Q: The target is methylated-DNA--[protein]-cysteine S-methyltransferase from Neisseriaceae.

Target sequence: MEYCYAAPFGTLLCRHDGTHFTEIVLSTQAQNFLPPLPDNLARDFDRYFAGSLKTFRHPVSPKGTPFQQRVWAEIAAIPAGQVRSYREIAQRIGSHPRPVGSACGKNPLPLLIPCHRVVAADGSLGGFSMGADPEQGLNIKRWLLAHEGVNI

Starting binder sequence: MKSNRELLEEFLEERRDKFSEKFKEKYEEVKERYPGKSKADQVFILMDENDIVENEFQDHYAEFVKENR

Modelled complex:
Amino acid sequence: MEYCYAAPFGTLLCRHDGTHFTEIVLSTQAQNFLPPLPDNLARDFDRYFAGSLKTFRHPVSPKGTPFQQRVWAEIAAIPAGQVRSYREIAQRIGSHPRPVGSACGKNPLPLLIPCHRVVAADGSLGGFSMGADPEQGLNIKRWLLAHEGVNI
Amino acid sequence: MKSNRELLEEFLEERRDKFSEKFKEKYEEVKERYPGKSKADQVFILMDENDIVENEFQDHYAEFVKENR
Repeated sequence: MEYCYAAPFGTLLCRHDGTHFTEIVLSTQAQNFLPPLPDNLARDFDRYFAGSLKTFRHPVSPKGTPFQQRVWAEIAAIPAGQVRSYREIAQRIGSHPRPVGSACGKNPLPLLIPCHRVVAADGSLGGFSMGADPEQGLNIKRWLLAHEGVNI
Repeated sequence: MKSNRELLEEFLEERRDKFSEKFKEKYEEVKERYPGKSKADQVFILMDENDIVENEFQDHYAEFVKENR
């Protein structure tokens, strides 16, 4: 089941199987050919974008290898308004920043697993390859961080 | 204290016998395509291309990091 949600930066394209979100794609372009996300599923997104939600309550069960799951679990623990570096995550799980960055880019559930909160050790944005266009992906990352009170 | 690169290179020298035959086959394919790249860069290319190989590498690497901290 595929839906769209109108976000301040553009659109969320969502897949939901009746129990879990299985994929979320962040886009800067408007979309109106998919049905809107049902109200019961949209409620936390409405609250997040209004600035009143700290933690999404949707259950997450992303498909991935045990390594990808370890990276995503570390990311899921980062509160809104905070960031971590790829290096910090790598140190916590006994890995290298390069494959940690790769796992961030393979996150199927951005926002719910908040990979926008992972940045380079020098404080720069790093990557955000959630969309097809790297420049638009970084604009979304910058927007999300600013929305959460983090200015990079 | 060892850099991330130094620790990775030490791991690759000391623990290559722990990898599966599938990992070794895939690594040799990358090495043939990118012979001018360092061993670390060849392994990063390999991991970008194959999640199963990446997971195998990371399981062994995490053990090595614990032993060498």

A: Every structure and outcome here is a computed prediction, and none comes from a measurement.

Q: The first mutant makes two edits to the binder, Phe44Val and Val65Phe. Phe44, in helix 3, rests against the target's His96, Arg98 and Pro99, and Val65, in helix 4, against its Gly94. Is the pair beneficial, detrimental or neutral?

A: Strongly detrimental in the prediction, so the starting design remains the baseline. No reliable bound arrangement emerges. Valine may leave a gap where the ring sits, or the new phenylalanine may crowd the target's loop, but the two effects cannot be separated.

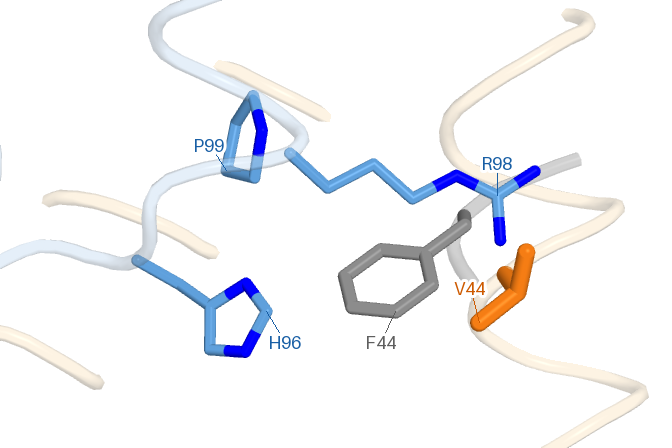
Phe44Val beside target His96, Arg98 and Pro99, with the old side chain gray, the new one orange and target residues blue. Only one of the repeated predictions is pictured each time, with dashes for its possible hydrogen bonds; the text goes by what most predictions agree on, which may be fewer bonds.

Q: In binder helix 4, Asp51 hydrogen-bonds to target Gln68 and forms a salt bridge with target Lys106, while Val65 touches target Gly94. Give me a call on Asp51Ala with Val65Ala: keep, cut or indifferent?

A: Cut; predicted binding worsens sharply, and the binder's placement becomes uncertain. Alanine can make neither of the aspartate's polar contacts, a plausible cause, though trimming Val65 may contribute.

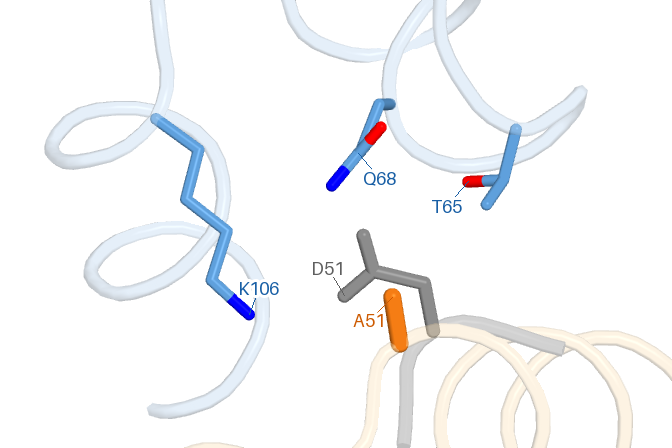
Asp51Ala with target Thr65, Gln68 and Lys106.

Q: The binder's Asn4, in helix 1, lies against target Pro97, while its Ile52, in helix 4, has no consistent partner. Are Asn4Val and Ile52Gln together tolerated without loss of affinity?

A: No, much of the predicted affinity is lost, and there is no dependable complex to inspect. Valine gives up an amide that can hydrogen-bond, and glutamine might alter the binder's own packing. Either could be responsible.

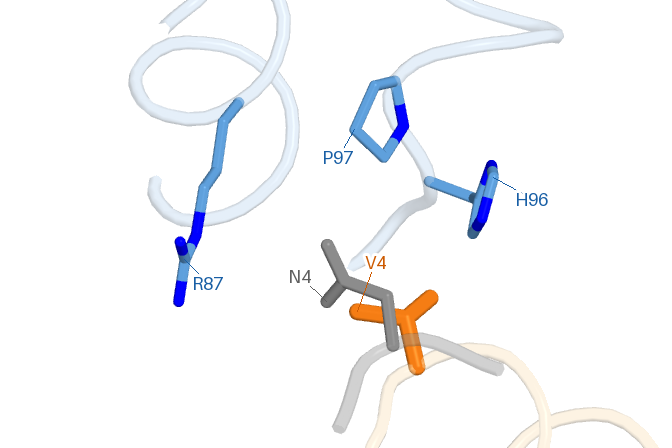
Asn4Val near target Arg87, His96 and Pro97.

Q: In binder helix 4, Glu54 leans on target Phe67. Its neighbor Asn55 meets the target's Thr65 and Pro66 and hydrogen-bonds to the Phe67 backbone. Which label fits Glu54Gln with Asn55Asp: beneficial, detrimental or neutral?

A: Detrimental, by a wide computed margin, with no trustworthy docking. Shapes hardly change, but a negative charge moves along by one residue. It may be costly to bury against the target at position 55, though neither edit is isolated.

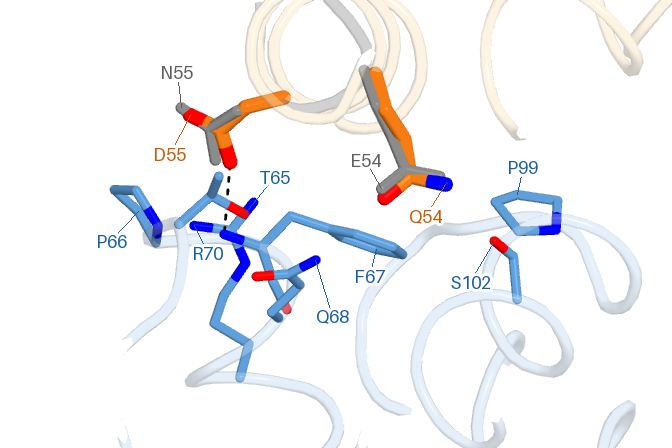
Asn55Asp and Glu54Gln with target Thr65, Pro66, Phe67 and Gln68.

Q: In binder helix 1, Arg5 makes no lasting target contact and Leu8 touches target His96. Keep, cut or indifferent for Arg5Glu with Leu8Phe?

A: Keep; modelled binding improves greatly, and both edits enter the baseline. Glu5 hydrogen-bonds to target His96, and Phe8 lies against that same histidine. Elsewhere, binder Asp41 gains a salt bridge to target Arg98, while binder Asp48 switches its bridge from Arg98 to target Lys106. An acid probably suits this basic surface better than arginine, and an aromatic ring may fit histidine better than leucine, but the credit belongs to the pair.

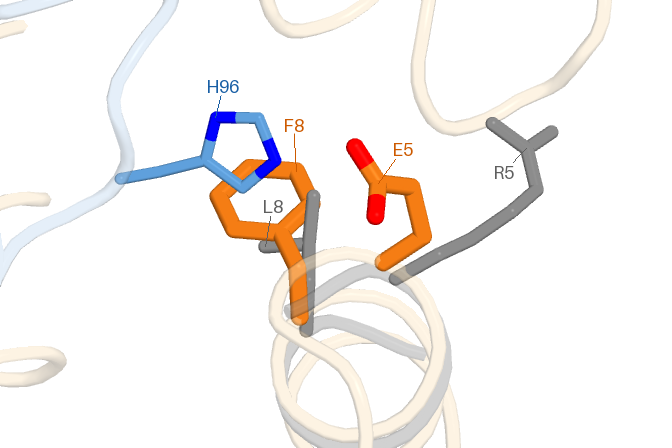
Leu8Phe and Arg5Glu around target His96.

Q: The binder's Gln58, in helix 4, fits against the target's Phe67 and Pro99 and hydrogen-bonds to its Ser95. Does affinity survive Gln58Ile?

A: No, it is predicted to fall steeply, and the binder finds no convincing position. Isoleucine cannot supply the hydrogen bond, and its branched shape may fit poorly where slender glutamine reaches in.

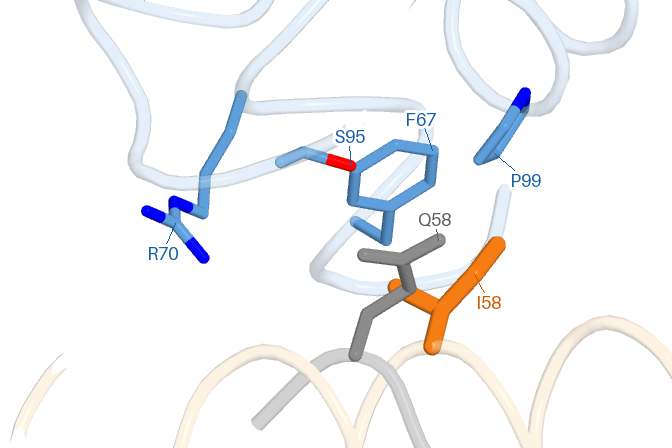
Gln58Ile among target Phe67, Arg70, Ser95 and Pro99.

Q: Asp51Trp replaces the binder's partner for target Gln68 and Lys106. Choose one label: beneficial, detrimental or neutral.

A: Detrimental, with a large predicted loss and no well-defined complex. With this edit made alone, position 51 itself is implicated. Tryptophan adds bulk and the earlier alanine removes it, but both lack the charge, which suggests that the acid matters.

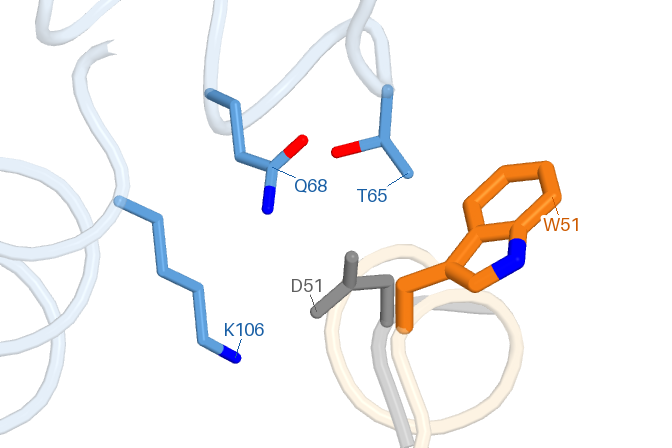
Asp51Trp laid onto the baseline's pose, beside target Thr65, Gln68 and Lys106.

Q: In the current baseline, binder Ile52 only grazes target Thr65. What is your call on Ile52Asp: keep, cut or indifferent?

A: Keep; computed binding improves, and Asp52 joins the baseline. It has no persistent target partner, so contacts do not explain the gain. Extra negative charge near a basic surface is one possibility.

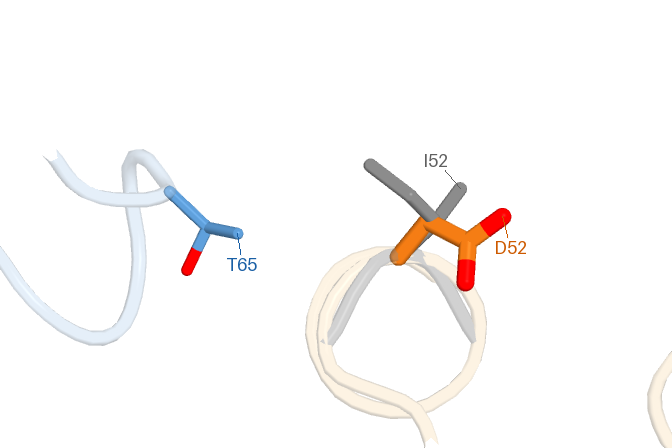
Ile52Asp near target Thr65.

Q: Tyr61, in binder helix 4, rests on target Ser95. Is Tyr61Phe tolerated without loss of affinity?

A: Yes, and predicted affinity even improves, so Phe61 is carried forward. The ring now covers target Gly94 as well as Ser95. Dropping the hydroxyl probably lets it settle more closely against this loop.

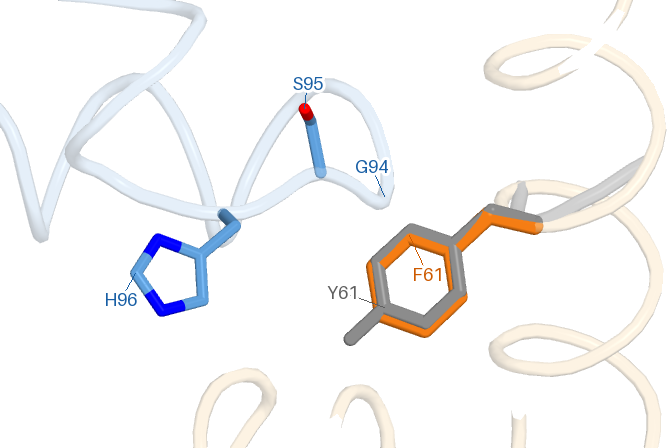
Tyr61Phe beside target Gly94, Ser95 and His96.

Q: Phe61Ser puts a small polar side chain in place of that ring on target Gly94 and Ser95. Beneficial, detrimental or neutral?

A: Heavily detrimental, as modelled, and the bound arrangement becomes unreliable. Serine is probably too small to replace the broad face that either phenylalanine or tyrosine offers the loop.

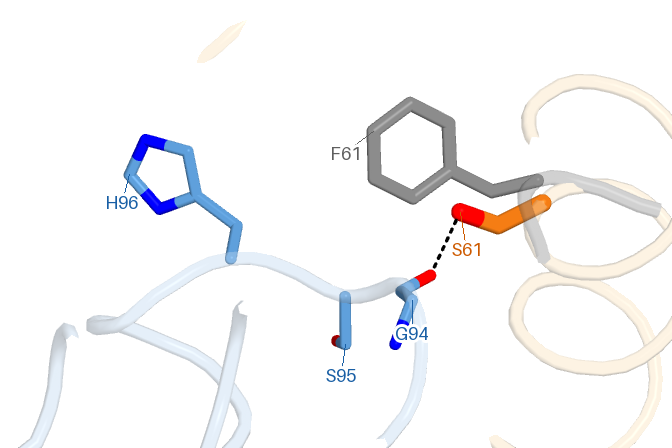
Phe61Ser with target Gly94, Ser95 and His96.

Q: Asp59, in binder helix 4, forms a salt bridge with target Arg70. Keep, cut or indifferent for Asp59Asn?

A: Indifferent; predicted binding is about flat, and the baseline retains Asp59. Asparagine hydrogen-bonds to the same arginine, so a neutral polar partner appears to be enough here.

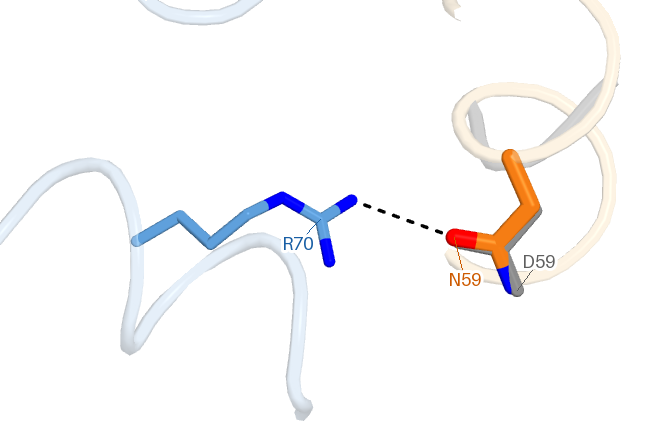
Asp59Asn beside target Arg70.

Q: Back at binder Phe61, which covers target Gly94 and Ser95, can Phe61Asn be made without costing affinity?

A: No, the expected cost is large, and the binder cannot be placed with confidence. Asparagine is bigger than serine and fares poorly too, suggesting that hydrogen-bonding groups cannot stand in for the ring's packing.

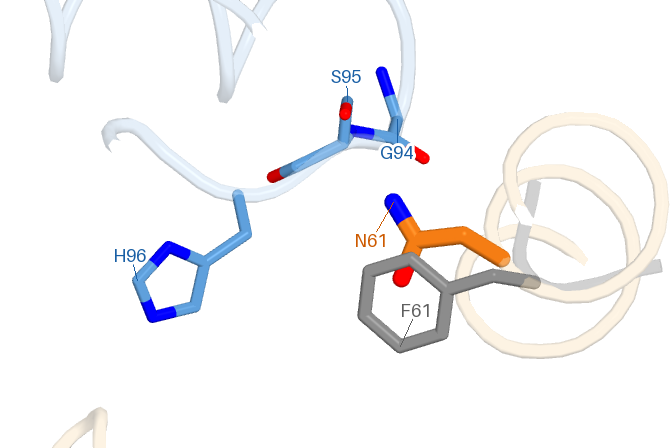
Phe61Asn laid onto the baseline's pose, near target Gly94, Ser95 and His96.

Q: Glu54Trp puts an aromatic side chain where the binder's glutamate meets target Phe67. How would you label it: beneficial, detrimental or neutral?

A: Detrimental; the prediction is far worse. Trp54 does reach target Pro99 as well as Phe67, and binder Met47 gains contact with target Ser102. However, binder Gln58 leaves Pro99, lying against target Ser95 and hydrogen-bonding to the backbone of target Gly94, and binder Asp48 loses its salt bridge to target Lys106. The bulky ring seems to gain its contacts by disturbing a better arrangement.

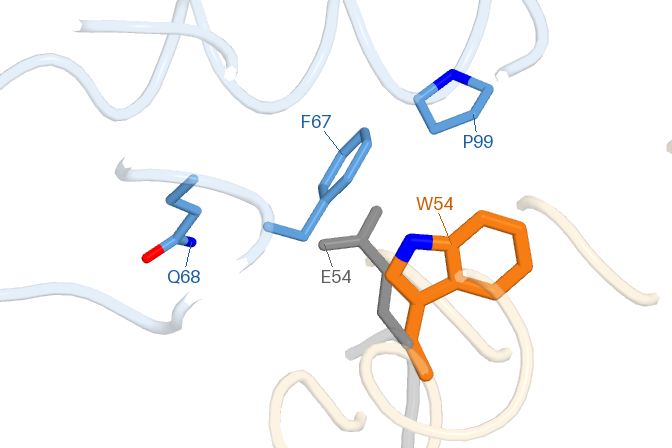
Glu54Trp with target Phe67, Gln68 and Pro99.

Q: Binder Glu5 now forms a salt bridge with the target's Arg87 and touches its His96 and Pro97, while binder Phe8 also meets His96. Your call on Glu5Trp with Phe8Leu: keep, cut or indifferent?

A: Cut; computed binding is much weaker. Trp5 retains only the His96 contact, Leu8 scarcely reaches that histidine, and the bridge from binder Asp48 to target Lys106 disappears. Losing the charge pair with Arg87 and the ring at position 8 may both matter, in unknown proportions.

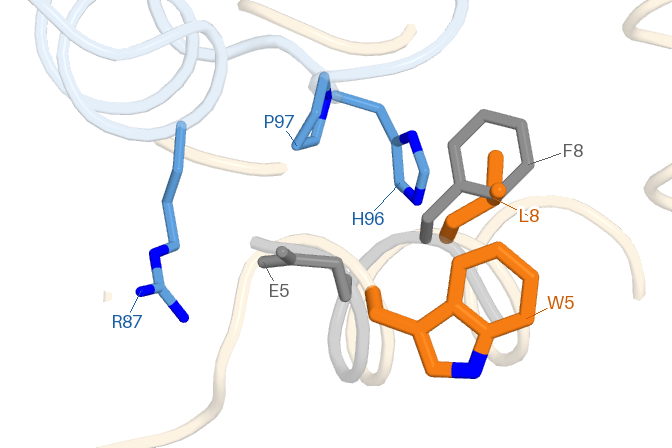
Glu5Trp and Phe8Leu near target Arg87, His96 and Pro97.

Q: Gln58Asp shortens and charges the binder side chain that meets target Phe67, Pro99 and Ser95. Is it tolerated with affinity intact?

A: No, modelled affinity drops a long way. Asp58 keeps the Phe67 contact and the Ser95 hydrogen bond and adds a salt bridge to target Arg70, while binder Asn55 gains packing against Phe67. But Asp58 misses Pro99, and binder Asp48 no longer bridges to target Lys106. A new charge pair apparently cannot make up for glutamine's reach.

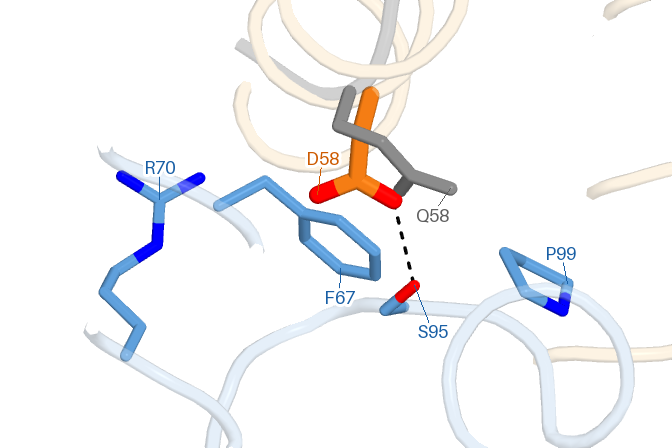
Gln58Asp among target Phe67, Arg70, Ser95 and Pro99.

Q: Phe8Tyr adds a hydroxyl to the binder ring that sits against target His96. Beneficial, detrimental or neutral?

A: Detrimental; predicted binding weakens. Tyr8 still touches His96, but the bridge between binder Asp48 and target Lys106 is lost again. The hydroxyl might nudge the binder's seating, though the local contacts show no clear cause.

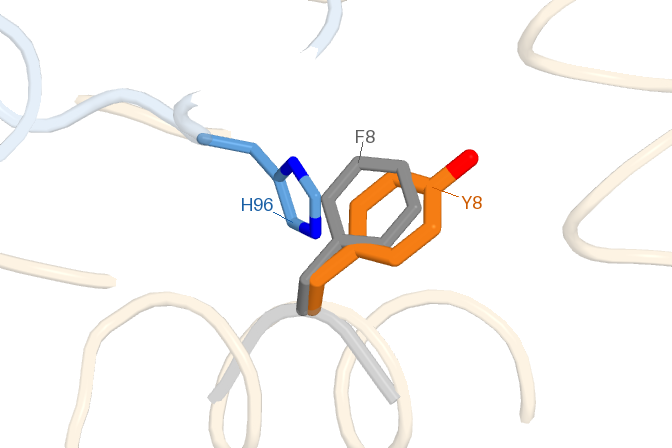
Phe8Tyr beside target His96.

Q: Arg69, in the binder's terminal loop, just brushes target Gln91. Is Arg69Met a keep, a cut or indifferent?

A: Indifferent; computed binding hardly moves, and Arg69 stays. Methionine makes no regular contact with the target, consistent with this end of the binder contributing little.

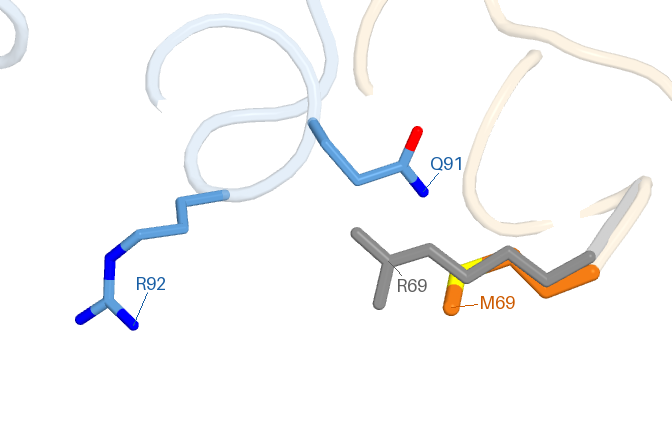
Arg69Met near target Gln91 and Arg92.

Q: Gln58Lys places a long, positive side chain at the binder's contact with target Phe67, Pro99 and Ser95. Is it tolerated without loss of affinity?

A: No, the predicted loss is severe, with no credible bound position. Lysine has the length but lacks the amide, and nearby target Arg70 may repel it. Alongside isoleucine and aspartate, it suggests that this site needs reach, hydrogen bonding and neutrality together.

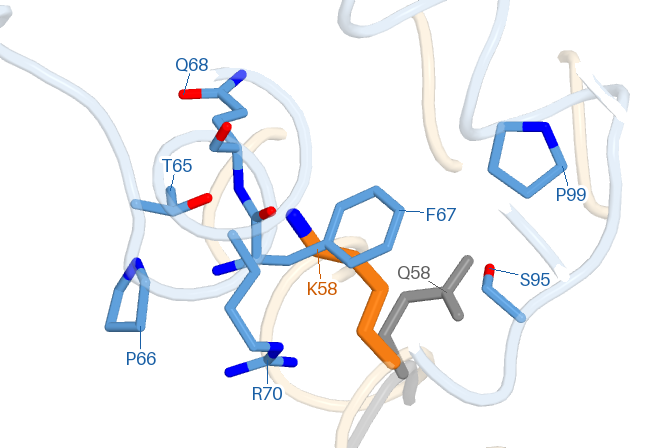
Gln58Lys laid onto the baseline's pose, with target Phe67, Arg70, Ser95 and Pro99.

Q: Asp41, in binder helix 3, has a salt bridge to target Arg98. Choose a label for Asp41Glu: beneficial, detrimental or neutral.

A: Neutral in the prediction, so the baseline keeps Asp41. Glutamate makes the same bridge, presumably because the flexible arginine accommodates its extra length.

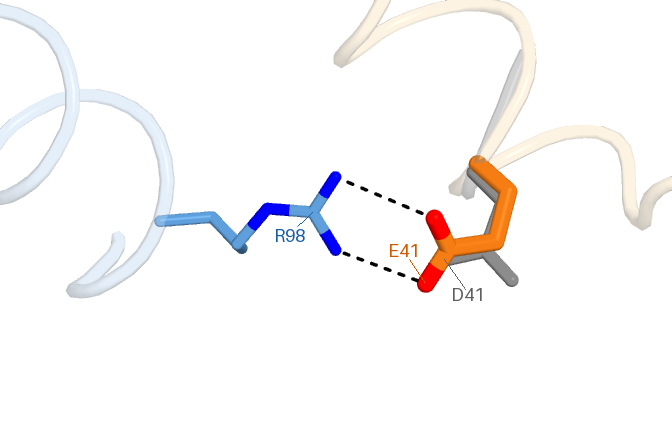
Asp41Glu beside target Arg98.

Q: Which design comes out best overall?

A: The one carrying Arg5Glu, Leu8Phe, Ile52Asp and Tyr61Phe. It is predicted to bind far better than the start, and its interface is modelled with confidence.

Its sequence is: MKSNEELFEEFLEERRDKFSEKFKEKYEEVKERYPGKSKADQVFILMDENDDVENEFQDHFAEFVKENR

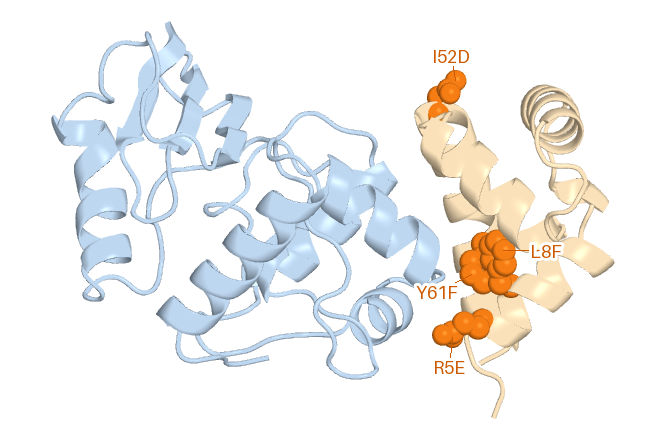
The whole final complex, with the target pale blue, the binder pale orange and the side chains that differ from the start as orange spheres.

Q: What does this target want from a binder?

A: The predictions favor close packing along the target's stretch from Gly94 to Pro99 and around its Phe67. Phenylalanine is preferred over tyrosine at binder positions 8 and 61, and glutamine over every alternative tried at 58. The best design also keeps binder Phe44 and Met47 against target Pro99, Val65 against target Gly94, and Asn4 and Asn55 hydrogen-bonded to the target's backbone, although no mutant isolates their contributions.

Around that packing, the predictions favor acids facing the target's basic residues: binder Glu5 toward Arg87, either acid at binder position 41 toward Arg98, and binder Asp48 and Asp51 toward Lys106. The Asp48 bridge vanishes in several poorer mutants, so it may be a sign of good seating. Aspartate is also favored at binder position 52, without a steady contact, while position 59 accepts asparagine and position 69 methionine.

The binder edits to avoid, on these predictions, are tryptophan at 51 or 54, small polar residues at 61, and charged or branched hydrophobic residues at 58. An added contact or salt bridge is not expected to help if it unsettles the fit around it.